# Side-chain changes in a nanobody against Dehalobacter TatB

The target is preprotein translocase subunit TatB from Dehalobacter, or possibly one domain of it. Its site combines a stretch of strands, the neighbouring loops and a helical patch.

Target sequence: MKLVDARGYTCPEPVIFTKRALVDDPSEIMIIVDNETSKINVERFLRVAGYRVEVDLKRPNQYSLKGIKKA

Starting nanobody (VHH, 118 residues): EVQLVESGGGVVQPGRSLRLSCAASGFTISDYNMHWVRQAPGKGLEWIGNIKPDGTTHYNPSLKSLVTISRDDSTNTLYLQMNSLRAEDTAIYYCIRIDPRRHVESYWGKGTLVTVSS

The two are predicted to dock like this:
Amino acid sequence: MKLVDARGYTCPEPVIFTKRALVDDPSEIMIIVDNETSKINVERFLRVAGYRVEVDLKRPNQYSLKGIKKA
Amino acid sequence: EVQLVESGGGVVQPGRSLRLSCAASGFTISDYNMHWVRQAPGKGLEWIGNIKPDGTTHYNPSLKSLVTISRDDSTNTLYLQMNSLRAEDTAIYYCIRIDPRRHVESYWGKGTLVTVSS
């Protein structure tokens, strides 16, 4: 399990942080971001990487993305 | 050696309150962004909240009125206060250290089980 707190960062850092965290091939990951661009980009990246994505905390300044590995 | 040890879990009745502790050793808790996360049986992780080195707290909006995160720097201990417990709060609760400079490295405690049963 992994937790990445990417609040305070904008493109491309939140995706870079997520990519680095996926090196260990975690079964489950959570990423916290504070802007919609990062939410969209991280969500897309997780889905391409084979994760089912659920988004919590749909507020203007904080999103929590949960990635659960489908395989 | 870095250690995070959660305690205070157990079986509680709905409507009761419970305080979880996370005793930290091998580092100073007030230097890190400390998080609480939970995982209900068969479910994904759910973020509860965090406390930053400066003492600022932030909470999952769904839980904000029910939880409080605090820290006692003299005992190097993180706390999670939970009120009005419900069966859906049944989960393993994890204390997590995140280095604010190493965004991809999280250190997880072993977890403490809370079971809310009527």
């Amino acid at each position: 399990m992994k937790l990445v707190d990417a609040r305070g960062y904008t493109c491309p850092e939140p995706v870079i942080f997520t990519k680095r965290a996926l090196v260990d091939d975690p079964s489950e990951i959570m990423i916290i971001v504070d802007n919609e661009t990062s939410k969209i980009n991280v969500e897309r990246f997780l889905r391409v990487a084979g994760y089912r994505v659920e988004v919590d905390l749909k507020r203007p300044n904080q999103y929590s993305l949960k990635g659960i590995k489908k395989a | 050696e870095v250690q995070l040890v959660e305690s205070g879990g157990g079986v509680v009745q709905p409507g009761r309150s419970l305080r979880l502790s996370c005793a930290a050793s091998g580092f100073t808790i007030s230097d890190y962004n400390m998080h609480w996360v939970r995982q209900a049986p068969g479910k994904g992780l759910e973020w509860i909240g965090n406390i930053k080195p400066d003492g600022t707290t932030h909470y999952n909006p769904s839980l904000k009125s029910l939880v409080t995160i605090s820290r006692d720097d003299s005992t190097n201990t993180l706390y999670l206060q939970m009120n009005s417990l419900r069966a859906e709060d049944t989960a393993i609760y994890y204390c997590i250290r995140i280095d604010p400079r190493r965004h991809v490295e999280s250190y997880w405690g072993k977890g403490t089980l809370v079971t809310v049963s009527s």

All structures and binding outcomes here are computed predictions rather than experimental observations. Numbering runs sequentially along each chain and follows no antibody scheme.

In the starting model, the target's Leu3 lies against binder residues His35, Ile96, Ile98 and Ser106. CDR1 and CDR2 hydrogen-bond to the target's Asp5 and Arg7, CDR3 reaches its Tyr9, Phe17, Arg20 and Ala21, and the framework covers more of its strands. Each candidate is built from, and compared with, the best design so far, called the parent sequence.

## Arginine in place of Ile98 and Ser106

Arginine at both of these CDR3 positions is likely to be detrimental to binding, relative to the parent sequence. Both original residues touch the target's Leu3, and Ser106 also hydrogen-bonds to its backbone. Long, charged side chains plausibly suit this hydrophobic spot poorly, but the candidate cannot be placed reliably on the target, so its contacts are unknown.

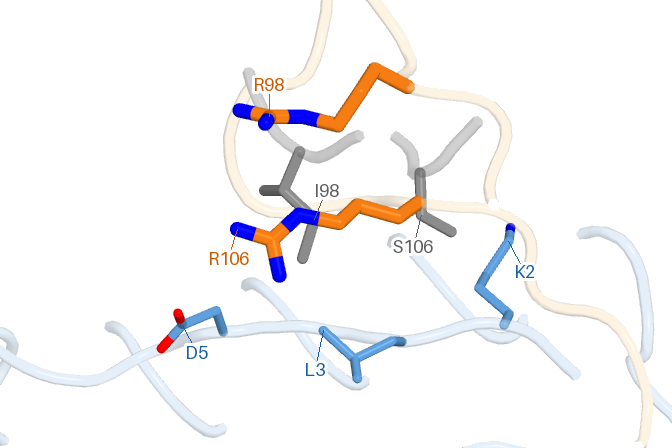
Arginine in place of Ile98 and Ser106, with old side chains gray, new ones orange, and the target's Lys2, Leu3 and Asp5 blue. The close-ups each come from a single predicted structure, whose polar contacts are dashed; the text follows the consensus of the predictions, so the two can differ.

## Alanine in place of Ile96, aspartate in place of Ser106

For the candidate with Ala96 and Asp106, predicted binding is weaker than that of the parent sequence. Both changes affect CDR3 contacts with the target's Leu3, and no dependable complex emerges. Alanine offers less hydrophobic surface, while aspartate adds a charge and lacks serine's hydroxyl donor. Either could be responsible.

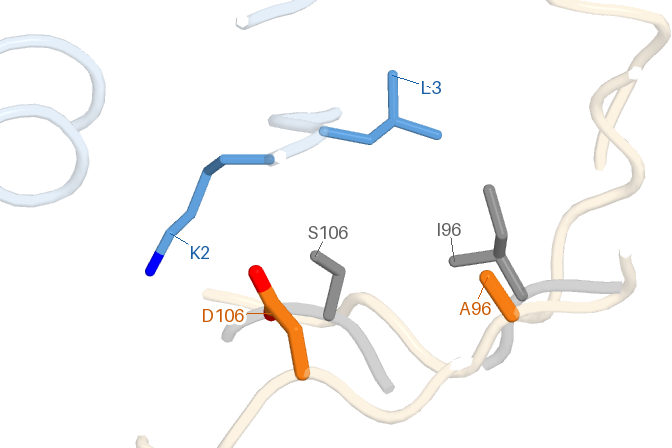
Alanine in place of Ile96 and aspartate in place of Ser106, near the target's Lys2 and Leu3.

## Leucine in place of Asn50, arginine in place of Ser106

With Leu50 and Arg106, the prediction is weakened binding relative to the parent sequence. Asn50 in CDR2 hydrogen-bonds to the target's Arg7, which a leucine side chain cannot do, and arginine may crowd the space beside the target's Leu3. Both ideas rest on the parent's contacts, since the new arrangement is uncertain.

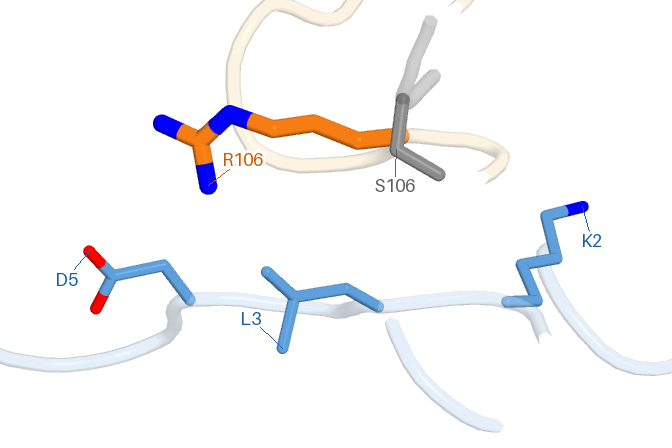
Arginine in place of Ser106, beside the target's Lys2, Leu3 and Asp5.

## Isoleucine in place of His35, tyrosine in place of His58

Ile35 with Tyr58 is expected to hurt binding compared with the parent sequence. His35 in CDR1 rests against the target's Leu3 and Asp5 and hydrogen-bonds to the latter, whereas His58 in CDR2 only grazes the target's Arg7. Losing the polar group at position 35 seems the likelier cost, though there is no trustworthy structure to check.

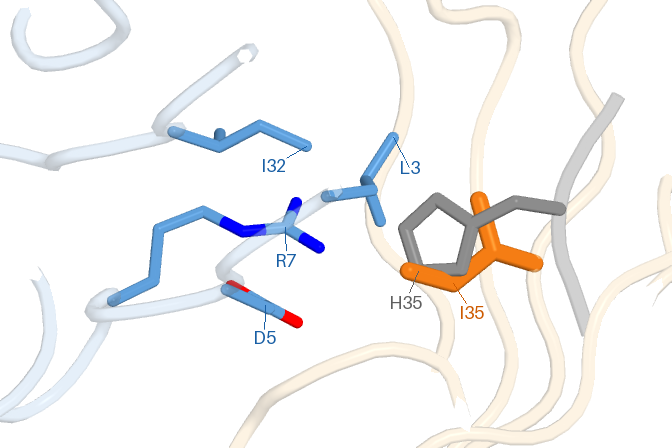
Isoleucine in place of His35, among the target's Leu3, Asp5, Arg7 and Ile32.

## Tryptophan in place of Asn50, isoleucine in place of His58

Here the candidate carries Trp50 and Ile58, and its modelled binding is weaker than the parent's. The original CDR2 residues are both polar and meet the target's Arg7, with Asn50 supplying a hydrogen bond. A bulky ring and a hydrocarbon side chain may be poor substitutes, but where they settle is unresolved.

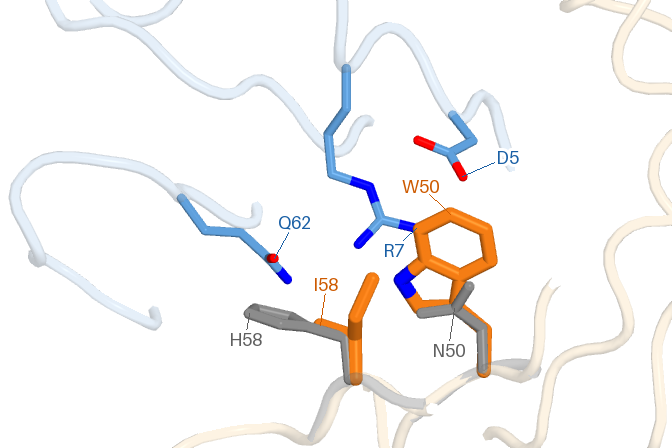
Tryptophan in place of Asn50 and isoleucine in place of His58, overlaid on the parent's pose near the target's Asp5, Arg7 and Gln62.

## Arginine in place of His58, valine in place of Ile98

For Arg58 with Val98, the computed call is roughly unchanged binding, and the parent sequence stays. Valine keeps the contact with the target's Leu3, while arginine brings a positive charge close to the target's Arg7.

Elsewhere, the binder's Trp108 gains contact with that leucine, but its His35 loses the hydrogen bond to target Asp5, and the backbone hydrogen bond between its Leu45 and target Glu28 disappears. These contacts do not readily explain an even result.

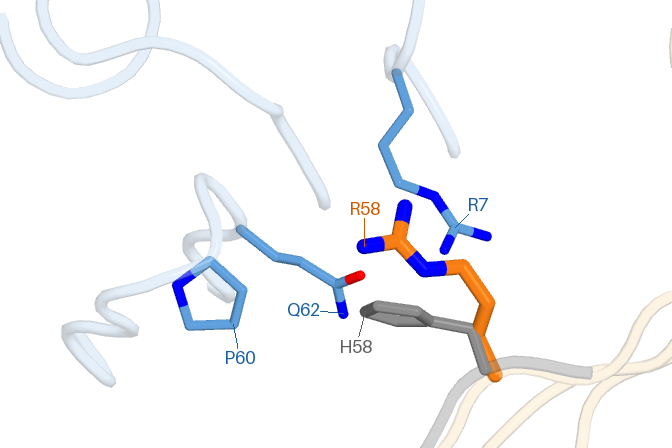
Arginine in place of His58, near the target's Arg7, Pro60 and Gln62.

## Valine in place of Ile98, leucine in place of Val104

Val98 with Leu104 is likely to reduce binding relative to the parent sequence. In the parent, Ile98 meets the target's Leu3, and Val104 in CDR3 sits against its helical Phe17, Arg20 and Ala21. The candidate has no well-defined placement. Because Val98 is tolerated in the previous pairing, suspicion falls on leucine, which may be too large here.

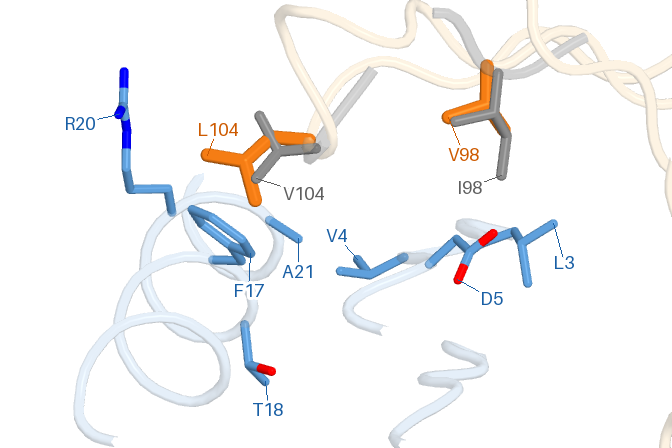
Valine in place of Ile98 and leucine in place of Val104, with the target's Leu3, Phe17, Arg20 and Ala21.

## Aspartate in place of His58, proline in place of His103

This candidate has Asp58 and Pro103, and its predicted binding is far stronger than that of the parent sequence. Where His58 hardly reaches the target, aspartate forms salt bridges with the target's Arg7 and Arg59. In CDR3, proline gives up histidine's hydrogen bond to the target's Tyr9 but still lies against that ring and Phe17. The binder's Pro100 gains a backbone hydrogen bond to target Tyr9, and its Trp108 now touches target Leu3.

Charge pairing and a stiffer CDR3 could both contribute, and their effects cannot be separated. Both changes carry forward into the new parent sequence.

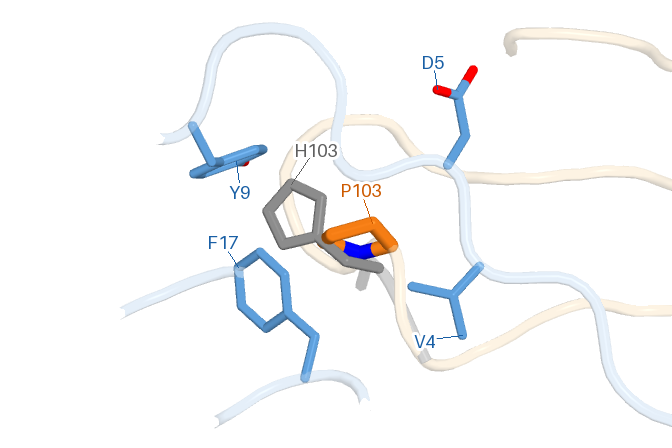
Proline in place of His103, beside the target's Val4, Asp5, Tyr9 and Phe17.

## Lysine in place of Ile98, tyrosine in place of Val104

Lys98 with Tyr104 is predicted to be strongly detrimental to binding, relative to the new parent sequence. Lysine puts a charge where isoleucine meets the target's Leu3, and tyrosine is much larger than the valine against the target's helix. Buried charge and crowding are reasonable guesses in the absence of a reliable complex.

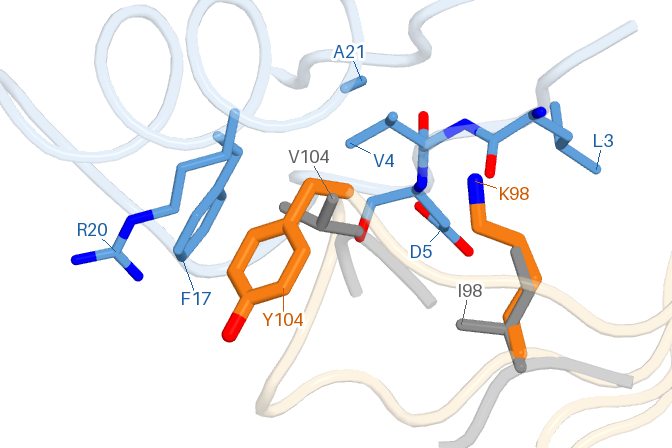
Lysine in place of Ile98 and tyrosine in place of Val104, overlaid on the parent's pose near the target's Leu3, Phe17 and Arg20.

## Leucine in place of Pro103, tyrosine in place of Ser106

For the candidate with Leu103 and Tyr106, computed binding is far weaker than the parent's. Leucine removes proline's backbone constraint beside the target's Tyr9 and Phe17. Tyrosine keeps a hydroxyl, but probably holds it too far out to copy serine's bond to the target's Leu3 backbone. The new contacts cannot be assigned.

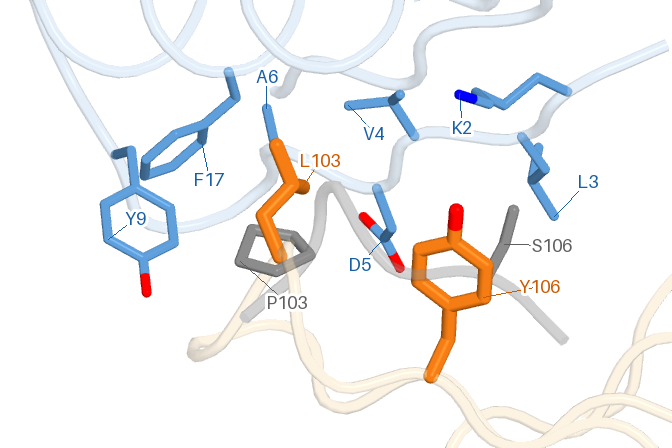
Leucine in place of Pro103 and tyrosine in place of Ser106, with the target's Leu3, Tyr9 and Phe17.

## Methionine in place of Ile96, tryptophan in place of Pro103

With Met96 and Trp103, the prediction is greatly weakened binding relative to the parent sequence. The original residues touch the target's Leu3 and its Tyr9 and Phe17, respectively. Both replacements are hydrophobic, which suggests that shape matters too, although the model settles on no convincing arrangement.

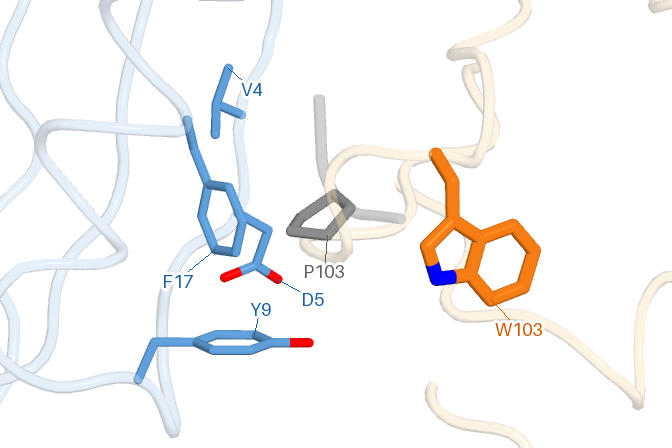
Tryptophan in place of Pro103, overlaid on the parent's pose by the target's Asp5, Tyr9 and Phe17.

## Tryptophan in place of Tyr59, tyrosine in place of Pro103

Trp59 with Tyr103 is likely to impair binding compared with the parent sequence. Position 59 in CDR2 goes from a marginal contact with the target's Arg59 to a backbone hydrogen bond, and the binder's Pro61 gains contact with that arginine.

However, Tyr103 makes no consistent target contact, whereas proline rests against the target's Tyr9 and Phe17. The backbone hydrogen bonds from binder Pro100 to target Tyr9 and from binder Leu45 to target Glu28 also vanish. The losses appear to outweigh the gains.

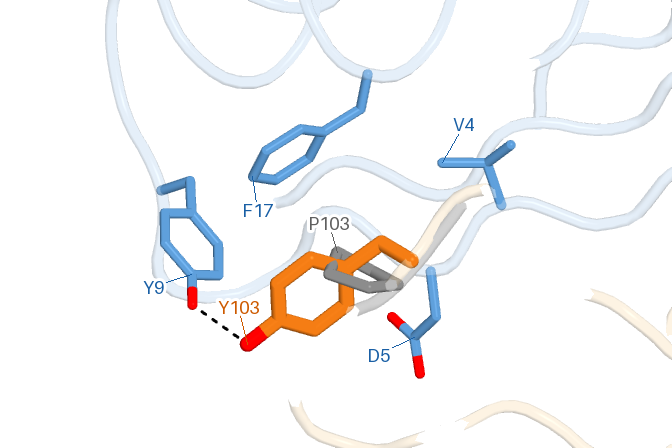
Tyrosine in place of Pro103, with the target's Val4, Asp5, Tyr9 and Phe17.

## Aspartate in place of Val104 and Ser106

This candidate has aspartate at both positions, and its expected binding is far weaker than that of the parent sequence. One acid replaces a contact with the target's helix, and the other replaces the hydroxyl bonded to the target's Leu3 backbone. No credible complex shows which matters more, though both candidates containing Asp106 fall behind their parents.

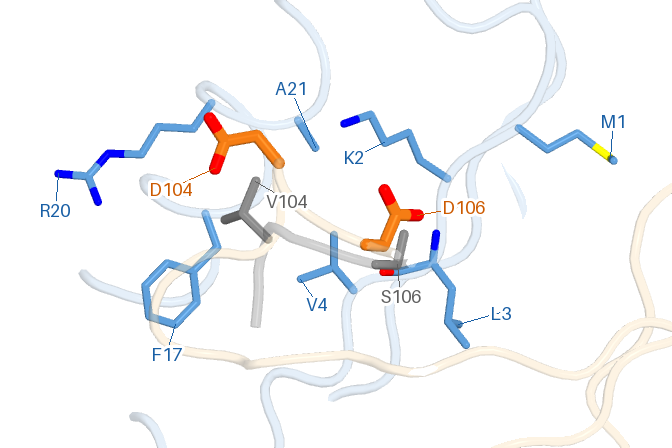
Aspartate in place of Val104 and Ser106, near the target's Leu3, Phe17, Arg20 and Ala21.

## Alanine in place of Pro103, leucine in place of Ser106

For Ala103 with Leu106, the modelled call is sharply weakened binding relative to the parent sequence. Alanine may loosen the loop at the target's Tyr9 and Phe17, and leucine's side chain cannot hydrogen-bond to the target's Leu3 backbone. The binding geometry is too uncertain to test either explanation.

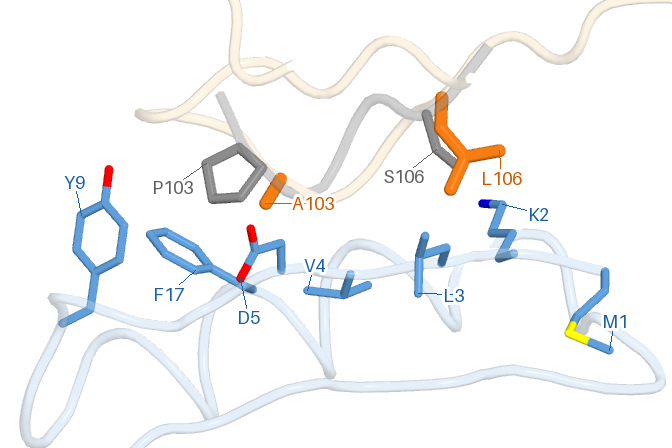
Alanine in place of Pro103 and leucine in place of Ser106, with the target's Leu3, Tyr9 and Phe17.

## Glutamine in place of Asn50, methionine in place of Tyr59

Gln50 with Met59 is expected to be detrimental to binding, relative to the parent sequence. Methionine, like tyrosine, only brushes the target's Arg59. Glutamine loses asparagine's hydrogen bond to the target's Arg7 and merely skims that residue and Asp5. The binder's Asn33 and His35 also lose their hydrogen bonds to target Asp5, so the longer amide may upset a closely fitted polar network.

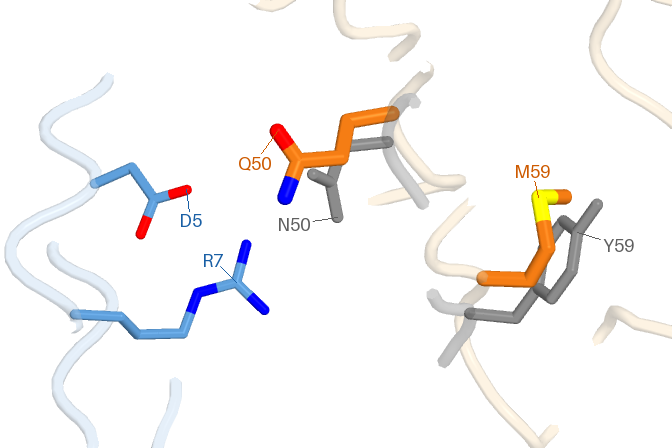
Glutamine in place of Asn50 and methionine in place of Tyr59, with the target's Asp5 and Arg7.

## Arginine in place of Lys52, aspartate in place of Val104

For the candidate with Arg52 and Asp104, predicted binding is far stronger than that of the parent sequence. Lys52 in CDR2 has no stable target contact, and its replacement sits near the target's Arg7, a like-charge pairing that does not explain a gain. Aspartate keeps valine's contacts with the target's Phe17 and Arg20, but not Ala21. Its charge may suit that arginine, although no salt bridge is modelled.

The binder's Pro103 now touches target Asp5 and forms a backbone-to-backbone hydrogen bond with it, while its Pro61 gains contact with target Arg59. CDR3 may therefore be seated better, but neither change can take the credit alone. Both are kept, which suggests that the earlier double-aspartate candidate suffers from Asp106 or from the pairing of acids.

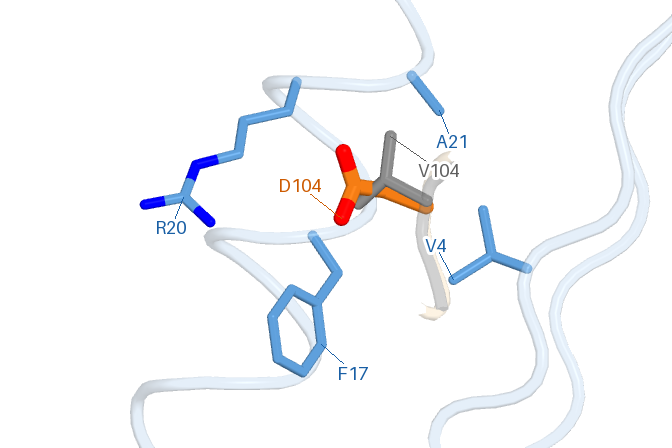
Aspartate in place of Val104, beside the target's Val4, Phe17, Arg20 and Ala21.

## The resulting design and what the target wants

The best design overall carries Arg52, Asp58, Pro103 and Asp104. It is predicted to bind far better than the start, with a confidently modelled interface.

Final sequence: EVQLVESGGGVVQPGRSLRLSCAASGFTISDYNMHWVRQAPGKGLEWIGNIRPDGTTDYNPSLKSLVTISRDDSTNTLYLQMNSLRAEDTAIYYCIRIDPRRPDESYWGKGTLVTVSS

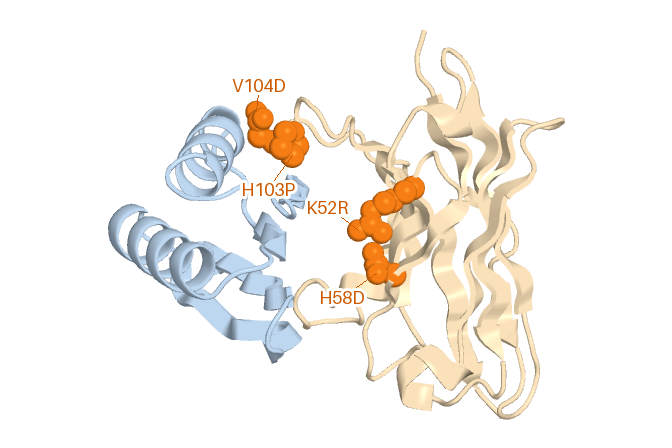
The whole final complex, with the target pale blue, the binder pale orange and side chains that differ from the start as orange spheres.

Every candidate pairs two changes, so preferences at single positions remain inferences. Around the target's Leu3, the predictions favor branched hydrophobic residues at binder positions 96 and 98, plus the small hydroxyl of Ser106. At the target's Asp5 and Arg7, they favor the polar set of Asn33, His35 and Asn50, along with Asp58, whose salt bridge to Arg7 persists in the final model. By the target's Tyr9 and helix, they favor proline at 103 and a compact residue at 104, best of all aspartate accompanied by Arg52.

The framework, never varied here, also carries the interface. Its Trp47 covers the target's Met30, Ile32 and Leu57, its Gln39 bonds to target Glu28, and its Leu45, Tyr94 and Trp108 gather around target Met1.

On the binder, the predictions argue against replacing Ser106, Asn50 or Pro103, putting a positive charge at 98, or adding bulk at 104.